User: The target is a DUF4404 domain-containing protein from Gammaproteobacteria: MTEETLLERAQALRDELEKASNIDAEKSYLVGSLLSEIVVHATSDEEGEKEPAEKYSDSLRNQVAHFEADHPKIAGMIESLATMLSNLGI

The starting nanobody is: QVQLVESGGGLVQAGGSLRLSCAASGSISSFNTVGWYRQAPGKQRELVAAILSNGNTYYADSVKGRFTLSRDNAKNTVYLQMNSLKPEDTAVYYCNVNSLRSYWGQGTQVTVSS

Backbone model:
Amino acid sequence: MTEETLLERAQALRDELEKASNIDAEKSYLVGSLLSEIVVHATSDEEGEKEPAEKYSDSLRNQVAHFEADHPKIAGMIESLATMLSNLGI
Amino acid sequence: QVQLVESGGGLVQAGGSLRLSCAASGSISSFNTVGWYRQAPGKQRELVAAILSNGNTYYADSVKGRFTLSRDNAKNTVYLQMNSLKPEDTAVYYCNVNSLRSYWGQGTQVTVSS
Repeated sequence: MTEETLLERAQALRDELEKASNIDAEKSYLVGSLLSEIVVHATSDEEGEKEPAEKYSDSLRNQVAHFEADHPKIAGMIESLATMLSNLGI
Repeated sequence: QVQLVESGGGLVQAGGSLRLSCAASGSISSFNTVGWYRQAPGKQRELVAAILSNGNTYYADSVKGRFTLSRDNAKNTVYLQMNSLKPEDTAVYYCNVNSLRSYWGQGTQVTVSS
């Protein structure tokens, strides 16, 4: 999986979060913020990049339950992205 | 790149008001999501208010009814109006702007004395 594929998947999930009706604004913001942090991490070649205390894959996977019932497409996209990040060791 | 400058923090007595500003030097528009976080000494950073690109808003229960988030896209600025301030609101407040990438300000100190 390339950096470009990560960026495309992150944007697709953000687009789905923004389209969704009856979505919890807090949970939507937190996932969106996490996606943006993941993009910065994955595209940064700055010195001093710090490893997060929790892997991004785990952070994303923890969000799945918040969306499973009412937004199963979003939940699936989160799980898929989390699996991709896990395979990258992030 | 987007650079964010927070301002409007300071020392205020309980019951007072402050208006925080987050001014962006790059492209920021209504399609960005904006959040205000705060972090008190020894505590984890917490989200206190957010406005999504679709206009939906969030306020933490501890600030609901007292804080109001707004944006002025013409000025590339987001505001957090903080009313009825309490000592528990004492923290460094951070503006977070998200698009494809995440941007953070350096923070502004708010101190509420009893």

How does it sit on the target?

Expert: It lies against a mostly helical surface. Everything here, structures and outcomes alike, comes from prediction rather than binding experiments. Numbering is sequential along each chain.

The binder's Thr33, Tyr37, Leu47, Ala50 and Leu52 surround target Tyr29, to which Gly35, Asn96 and Asn98 hydrogen-bond. In CDR2, Tyr58 rests on target Ala25 and Glu26, while CDR3 extends toward target Ser36, Val39 and Thr43.

User: What happens to binding if we go with L100Q+R101I+S102Y?

Expert: It is predicted to weaken. In the parent sequence, these CDR3 residues provide Leu100's packing on target Val39, Arg101's hydrogen bond to target Thr43, and Ser102's contact with target Ser36 and Glu37. The variant has no reliable pose, and no single replacement can be blamed.

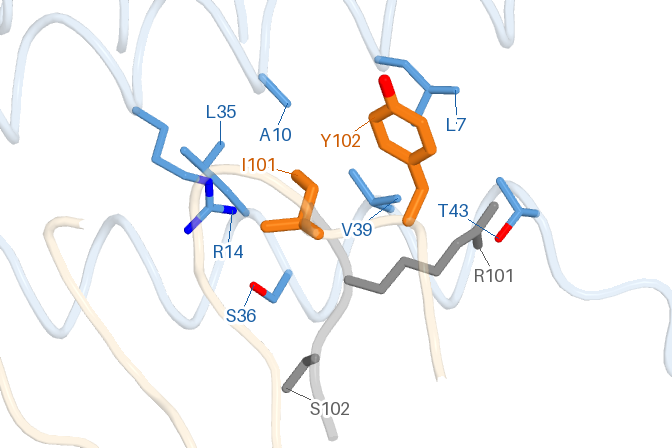
R101I+S102Y near target Ser36, Val39 and Thr43, with old side chains gray, new ones orange and target residues blue. Each close-up shows one of several predicted models, with close polar atoms joined by dashes; the text follows the consensus of the predictions, so the two can differ.

User: Does V34S+S99P+R101L cost us anything?

Expert: Yes, some predicted binding is lost, and the pose becomes uncertain. Val34 only grazes target Tyr29, but Ser99 makes backbone hydrogen bonds to target Arg14 and Ser36. Proline lacks a backbone NH and leucine cannot replace Arg101's bond, so either could contribute.

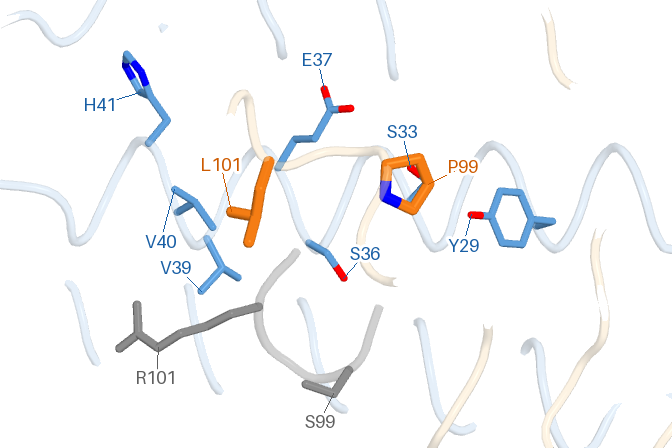
S99P+R101L overlaid on the parent pose, near target Ser36, Val39 and Val40.

User: Is F31H+T33D+N98P an upgrade?

Expert: Yes, a predicted upgrade, and it becomes the parent sequence. Position 31 stays off the target, and Asp33 packs on target Tyr29 as threonine did. Pro98 trades asparagine's hydrogen bond to that tyrosine for packing on target Tyr29, Gly32 and Ser33, plus a backbone bond to Arg14. Binder Asn96 gains a backbone bond to Tyr29, while Ser99 loses its Arg14 bond and Ser102 its Ser36 packing. Proline may steady the loop, but the credit belongs to the trio.

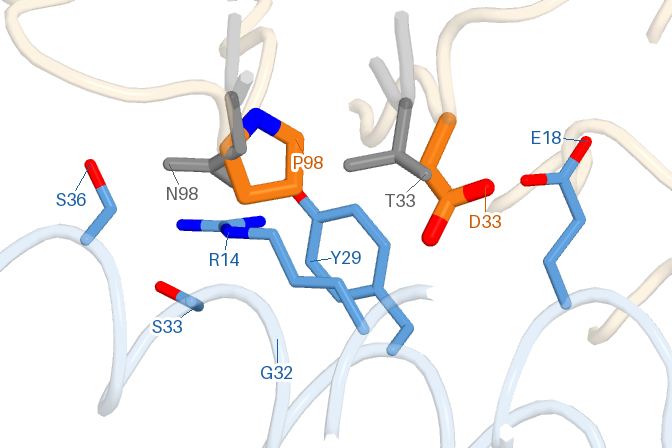
T33D+N98P beside target Arg14, Tyr29, Gly32 and Ser33.

User: Explain what N96S+P98L does.

Expert: It severely impairs predicted binding, leaving no dependable pose. Both parent residues engage target Tyr29, Asn96 through a backbone bond and Pro98 through packing, so the pair probably disturbs the center of the interface.

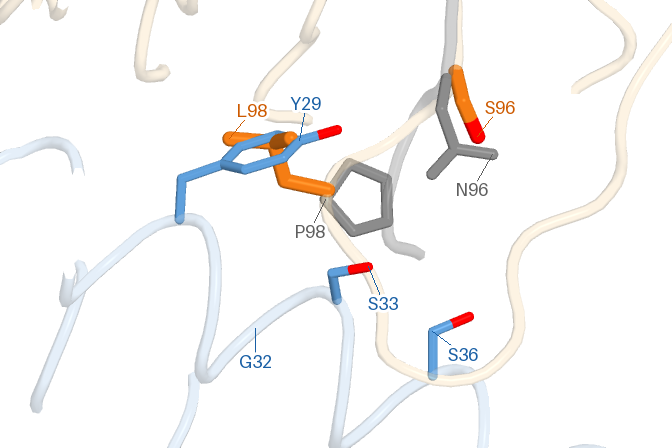
N96S+P98L overlaid on the parent pose, beside target Tyr29 and Ser33.

User: Should Y58N go into affinity maturation?

Expert: No, it is predicted to undermine binding badly, with no convincing pose. Tyr58 lays a broad ring on target Ala25 and Glu26, a surface that small, polar asparagine probably cannot cover.

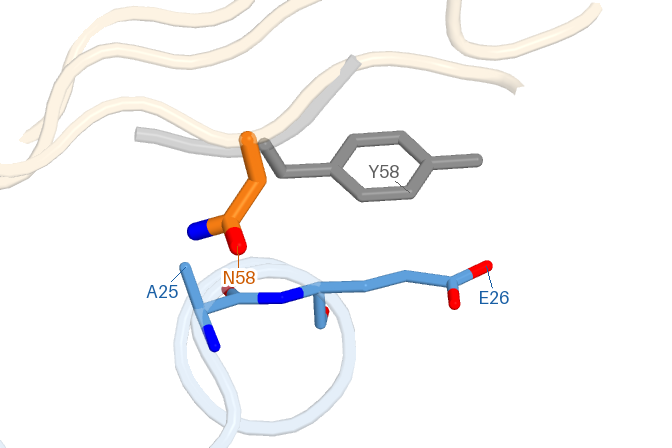
Y58N overlaid on the parent pose, beside target Ala25 and Glu26.

User: What happens with S30R?

Expert: Predicted binding is roughly unchanged. Neither serine nor arginine makes lasting target contact from this CDR1 position, so the parent sequence stays.

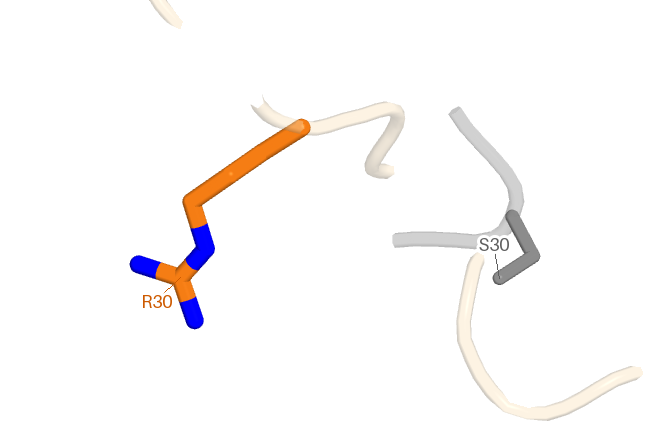
S30R with the parent overlaid on the new pose and no target residue near enough to draw.

User: Does H31N+D33Y+S99V cost us anything?

Expert: Yes, a great deal of predicted binding, along with any clear pose. His31 is off the target and Ser99 only brushes target Arg14. Asp33 lies against target Tyr29, so a bulky ring there is a suspect, though not an isolated one.

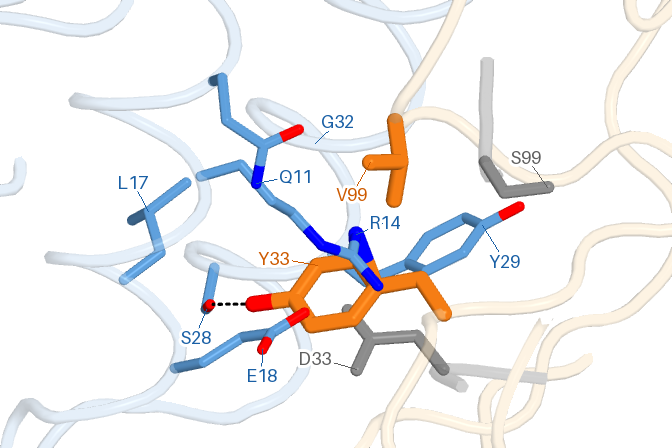
D33Y+S99V near target Arg14, Glu18 and Tyr29.

User: Is D33N an upgrade?

Expert: No, a predicted downgrade with an uncertain pose. Asparagine keeps nearly the same shape but drops the charge. That suggests the charge helps, although Asp33's packing on target Tyr29 does not explain why.

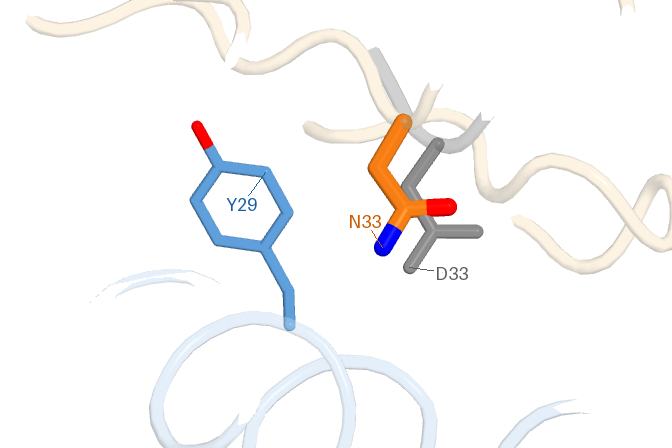
D33N beside target Tyr29.

User: Explain what Y58K does.

Expert: It sharply impairs modelled binding, and no trustworthy pose emerges. Lysine could in principle pair with target Glu26, but like asparagine it lacks the flat ring that seems to matter over that residue and Ala25.

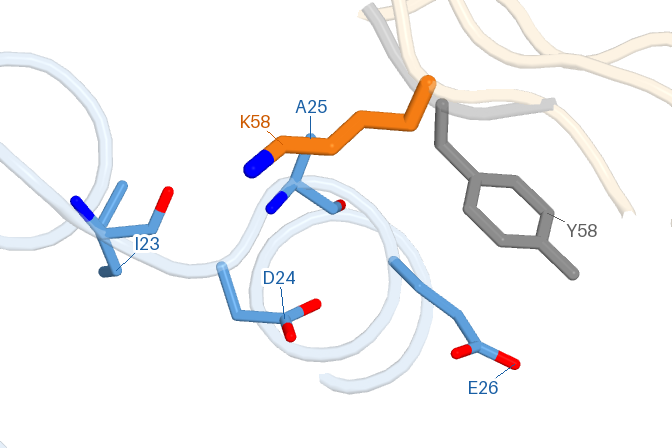
Y58K overlaid on the parent pose, near target Asp24, Ala25 and Glu26.

User: Should P98L go in on its own?

Expert: No, it is expected to undermine binding heavily, with no settled pose, so it is harmful even without N96S. Proline's compact ring fits against target Tyr29, Gly32 and Ser33. Leucine is larger and frees the backbone, which may spoil that fit.

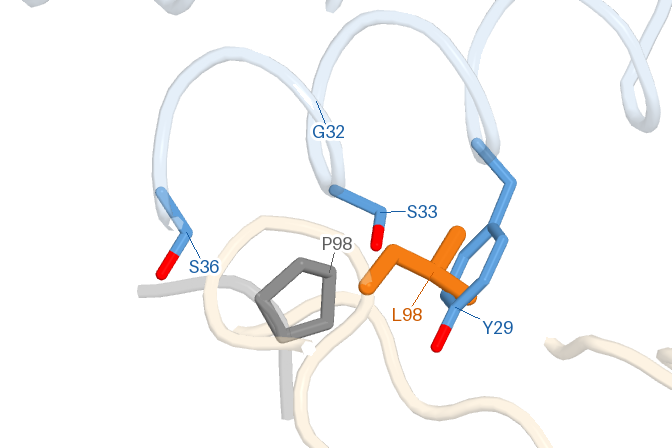
P98L overlaid on the parent pose, beside target Tyr29, Gly32 and Ser33.

User: What happens with N96I?

Expert: Predicted binding gets weaker, and the pose is doubtful. Asn96 has a backbone hydrogen bond to target Tyr29. Isoleucine branches right beside the backbone and may crowd that arrangement.

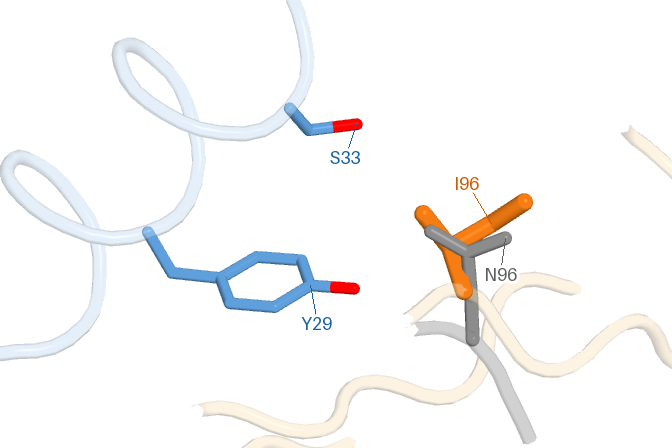
N96I beside target Tyr29 and Ser33.

User: Does N56Q cost us anything?

Expert: No, it gains predicted binding and joins the parent sequence. Asn56 only skims target Ile23 and Ala25. Glutamine, one carbon longer, hydrogen-bonds to the target's loop backbone at Asn22 and Ile23 and packs on Ile23. Binder Asn54 also gains a bond to target Ala20's backbone. The extra reach apparently lets the amide use backbone groups that a loop leaves exposed.

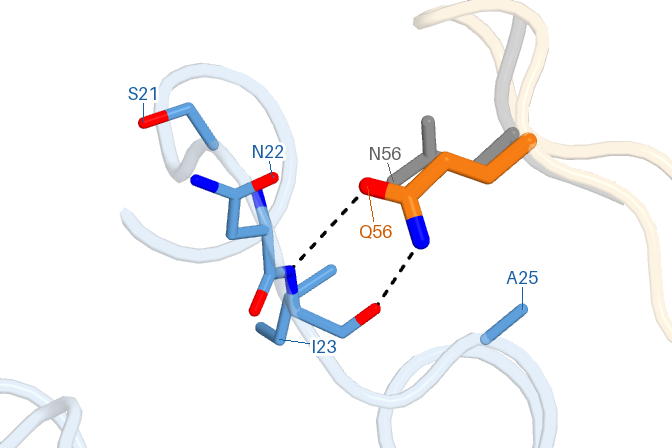
N56Q beside target Ser21, Asn22, Ile23 and Ala25.

User: Is P98L+S99R+Y103H an upgrade?

Expert: No, a steep predicted downgrade without a credible pose. In the parent, Ser99 has a backbone bond to target Ser36, and Tyr103 hardly meets target Val40. Losing Pro98's fit was already very damaging alone, so this says little about the other two.

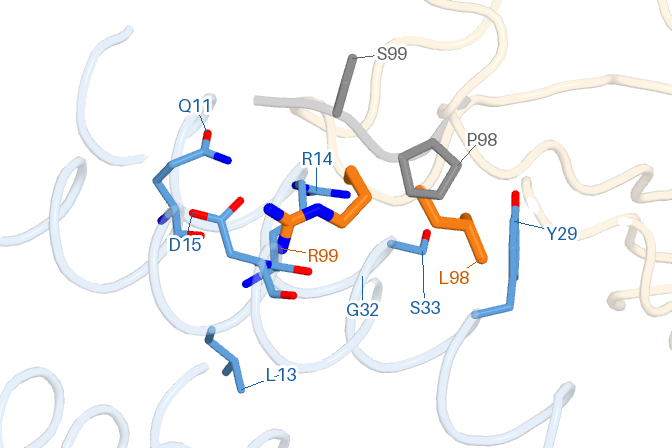
P98L+S99R overlaid on the parent pose, near target Arg14, Tyr29 and Gly32.

User: Explain what D33I does.

Expert: It greatly impairs predicted binding and leaves the pose unresolved. Although Asp33 packs on target Tyr29, a hydrophobic substitute fares poorly. Together with D33N, this suggests a preference for a small, polar and ideally acidic residue.

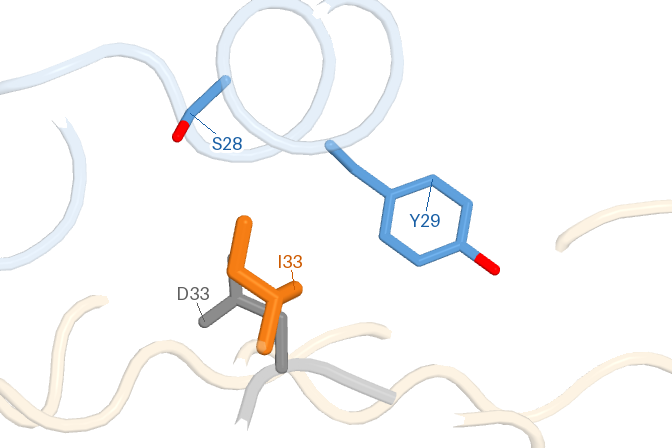
D33I beside target Ser28 and Tyr29.

User: Should L100D+S102N go in?

Expert: Yes, it is predicted to boost binding substantially, and both are carried forward. Asp100 gives up leucine's packing on target Val39 and only grazes Ser36 and Val40. Ser102 had little contact by this stage, whereas Asn102 packs on target Ser33 and hydrogen-bonds to its side chain and backbone. An amide suits that polar spot, though neither replacement is tested alone.

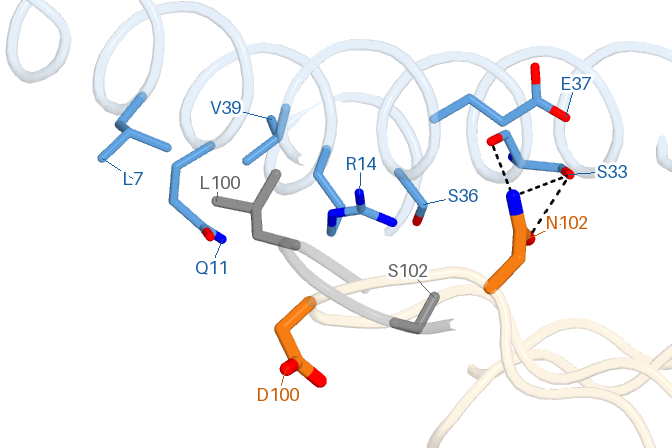
L100D+S102N near target Arg14, Ser33, Ser36 and Val39.

User: What happens with Y58K+R101Q?

Expert: Predicted binding gets far weaker, with no reliable pose. Arg101 now only skims target Ser36 and Val40, so the likelier cause is losing Tyr58's ring over target Ala25 and Glu26, already costly by itself.

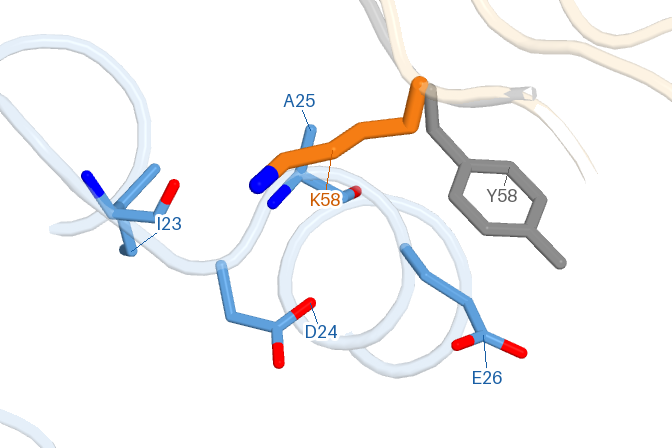
Y58K overlaid on the parent pose, near target Ile23, Ala25 and Glu26.

User: Does N96M cost us anything?

Expert: No, predicted binding improves, and it is kept. Methionine retains the backbone bond to target Tyr29 and exchanges asparagine's side-chain bond for packing on that residue. Binder Leu52 also gains contact with target Ser28. Since isoleucine did worse here, being hydrophobic is not enough; an unbranched, flexible chain probably fits the ring better.

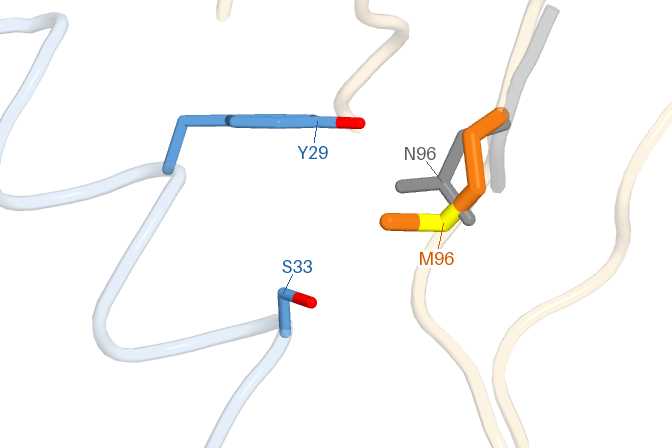
N96M beside target Tyr29 and Ser33.

User: Which design comes out best overall?

Expert: The one carrying F31H+T33D+N56Q+N96M+N98P+L100D+S102N, which has a confident modelled interface and far better predicted binding than the start: QVQLVESGGGLVQAGGSLRLSCAASGSISSHNDVGWYRQAPGKQRELVAAILSNGQTYYADSVKGRFTLSRDNAKNTVYLQMNSLKPEDTAVYYCMVPSDRNYWGQGTQVTVSS

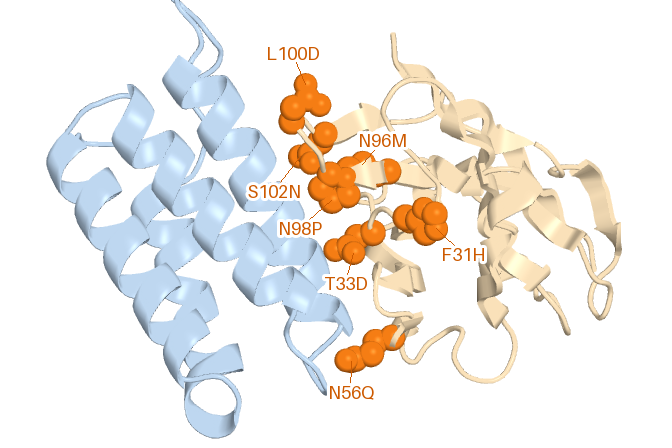
The whole final complex, with the target pale blue, the binder pale orange and side chains that differ from the start as orange spheres.

User: What does this target want from a binder?

Expert: The predictions favor enclosing target Tyr29 with the binder's Tyr37, Leu47, Ala50 and Leu52, a small acidic Asp33, a flexible Met96 and a compact Pro98. Beside that core, they favor Tyr58's ring over target Ala25 and Glu26. Around the edges they favor hydrogen bonds: Asn54 and Gln56 to the target's loop backbone, Ser99's backbone to target Arg14 and Ser36, and Asn102 to target Ser33.

They disfavor asparagine or lysine at binder position 58, leucine at 98, isoleucine at 96, and isoleucine or even asparagine at 33. Arginine at position 30, away from the target, appears to make little difference.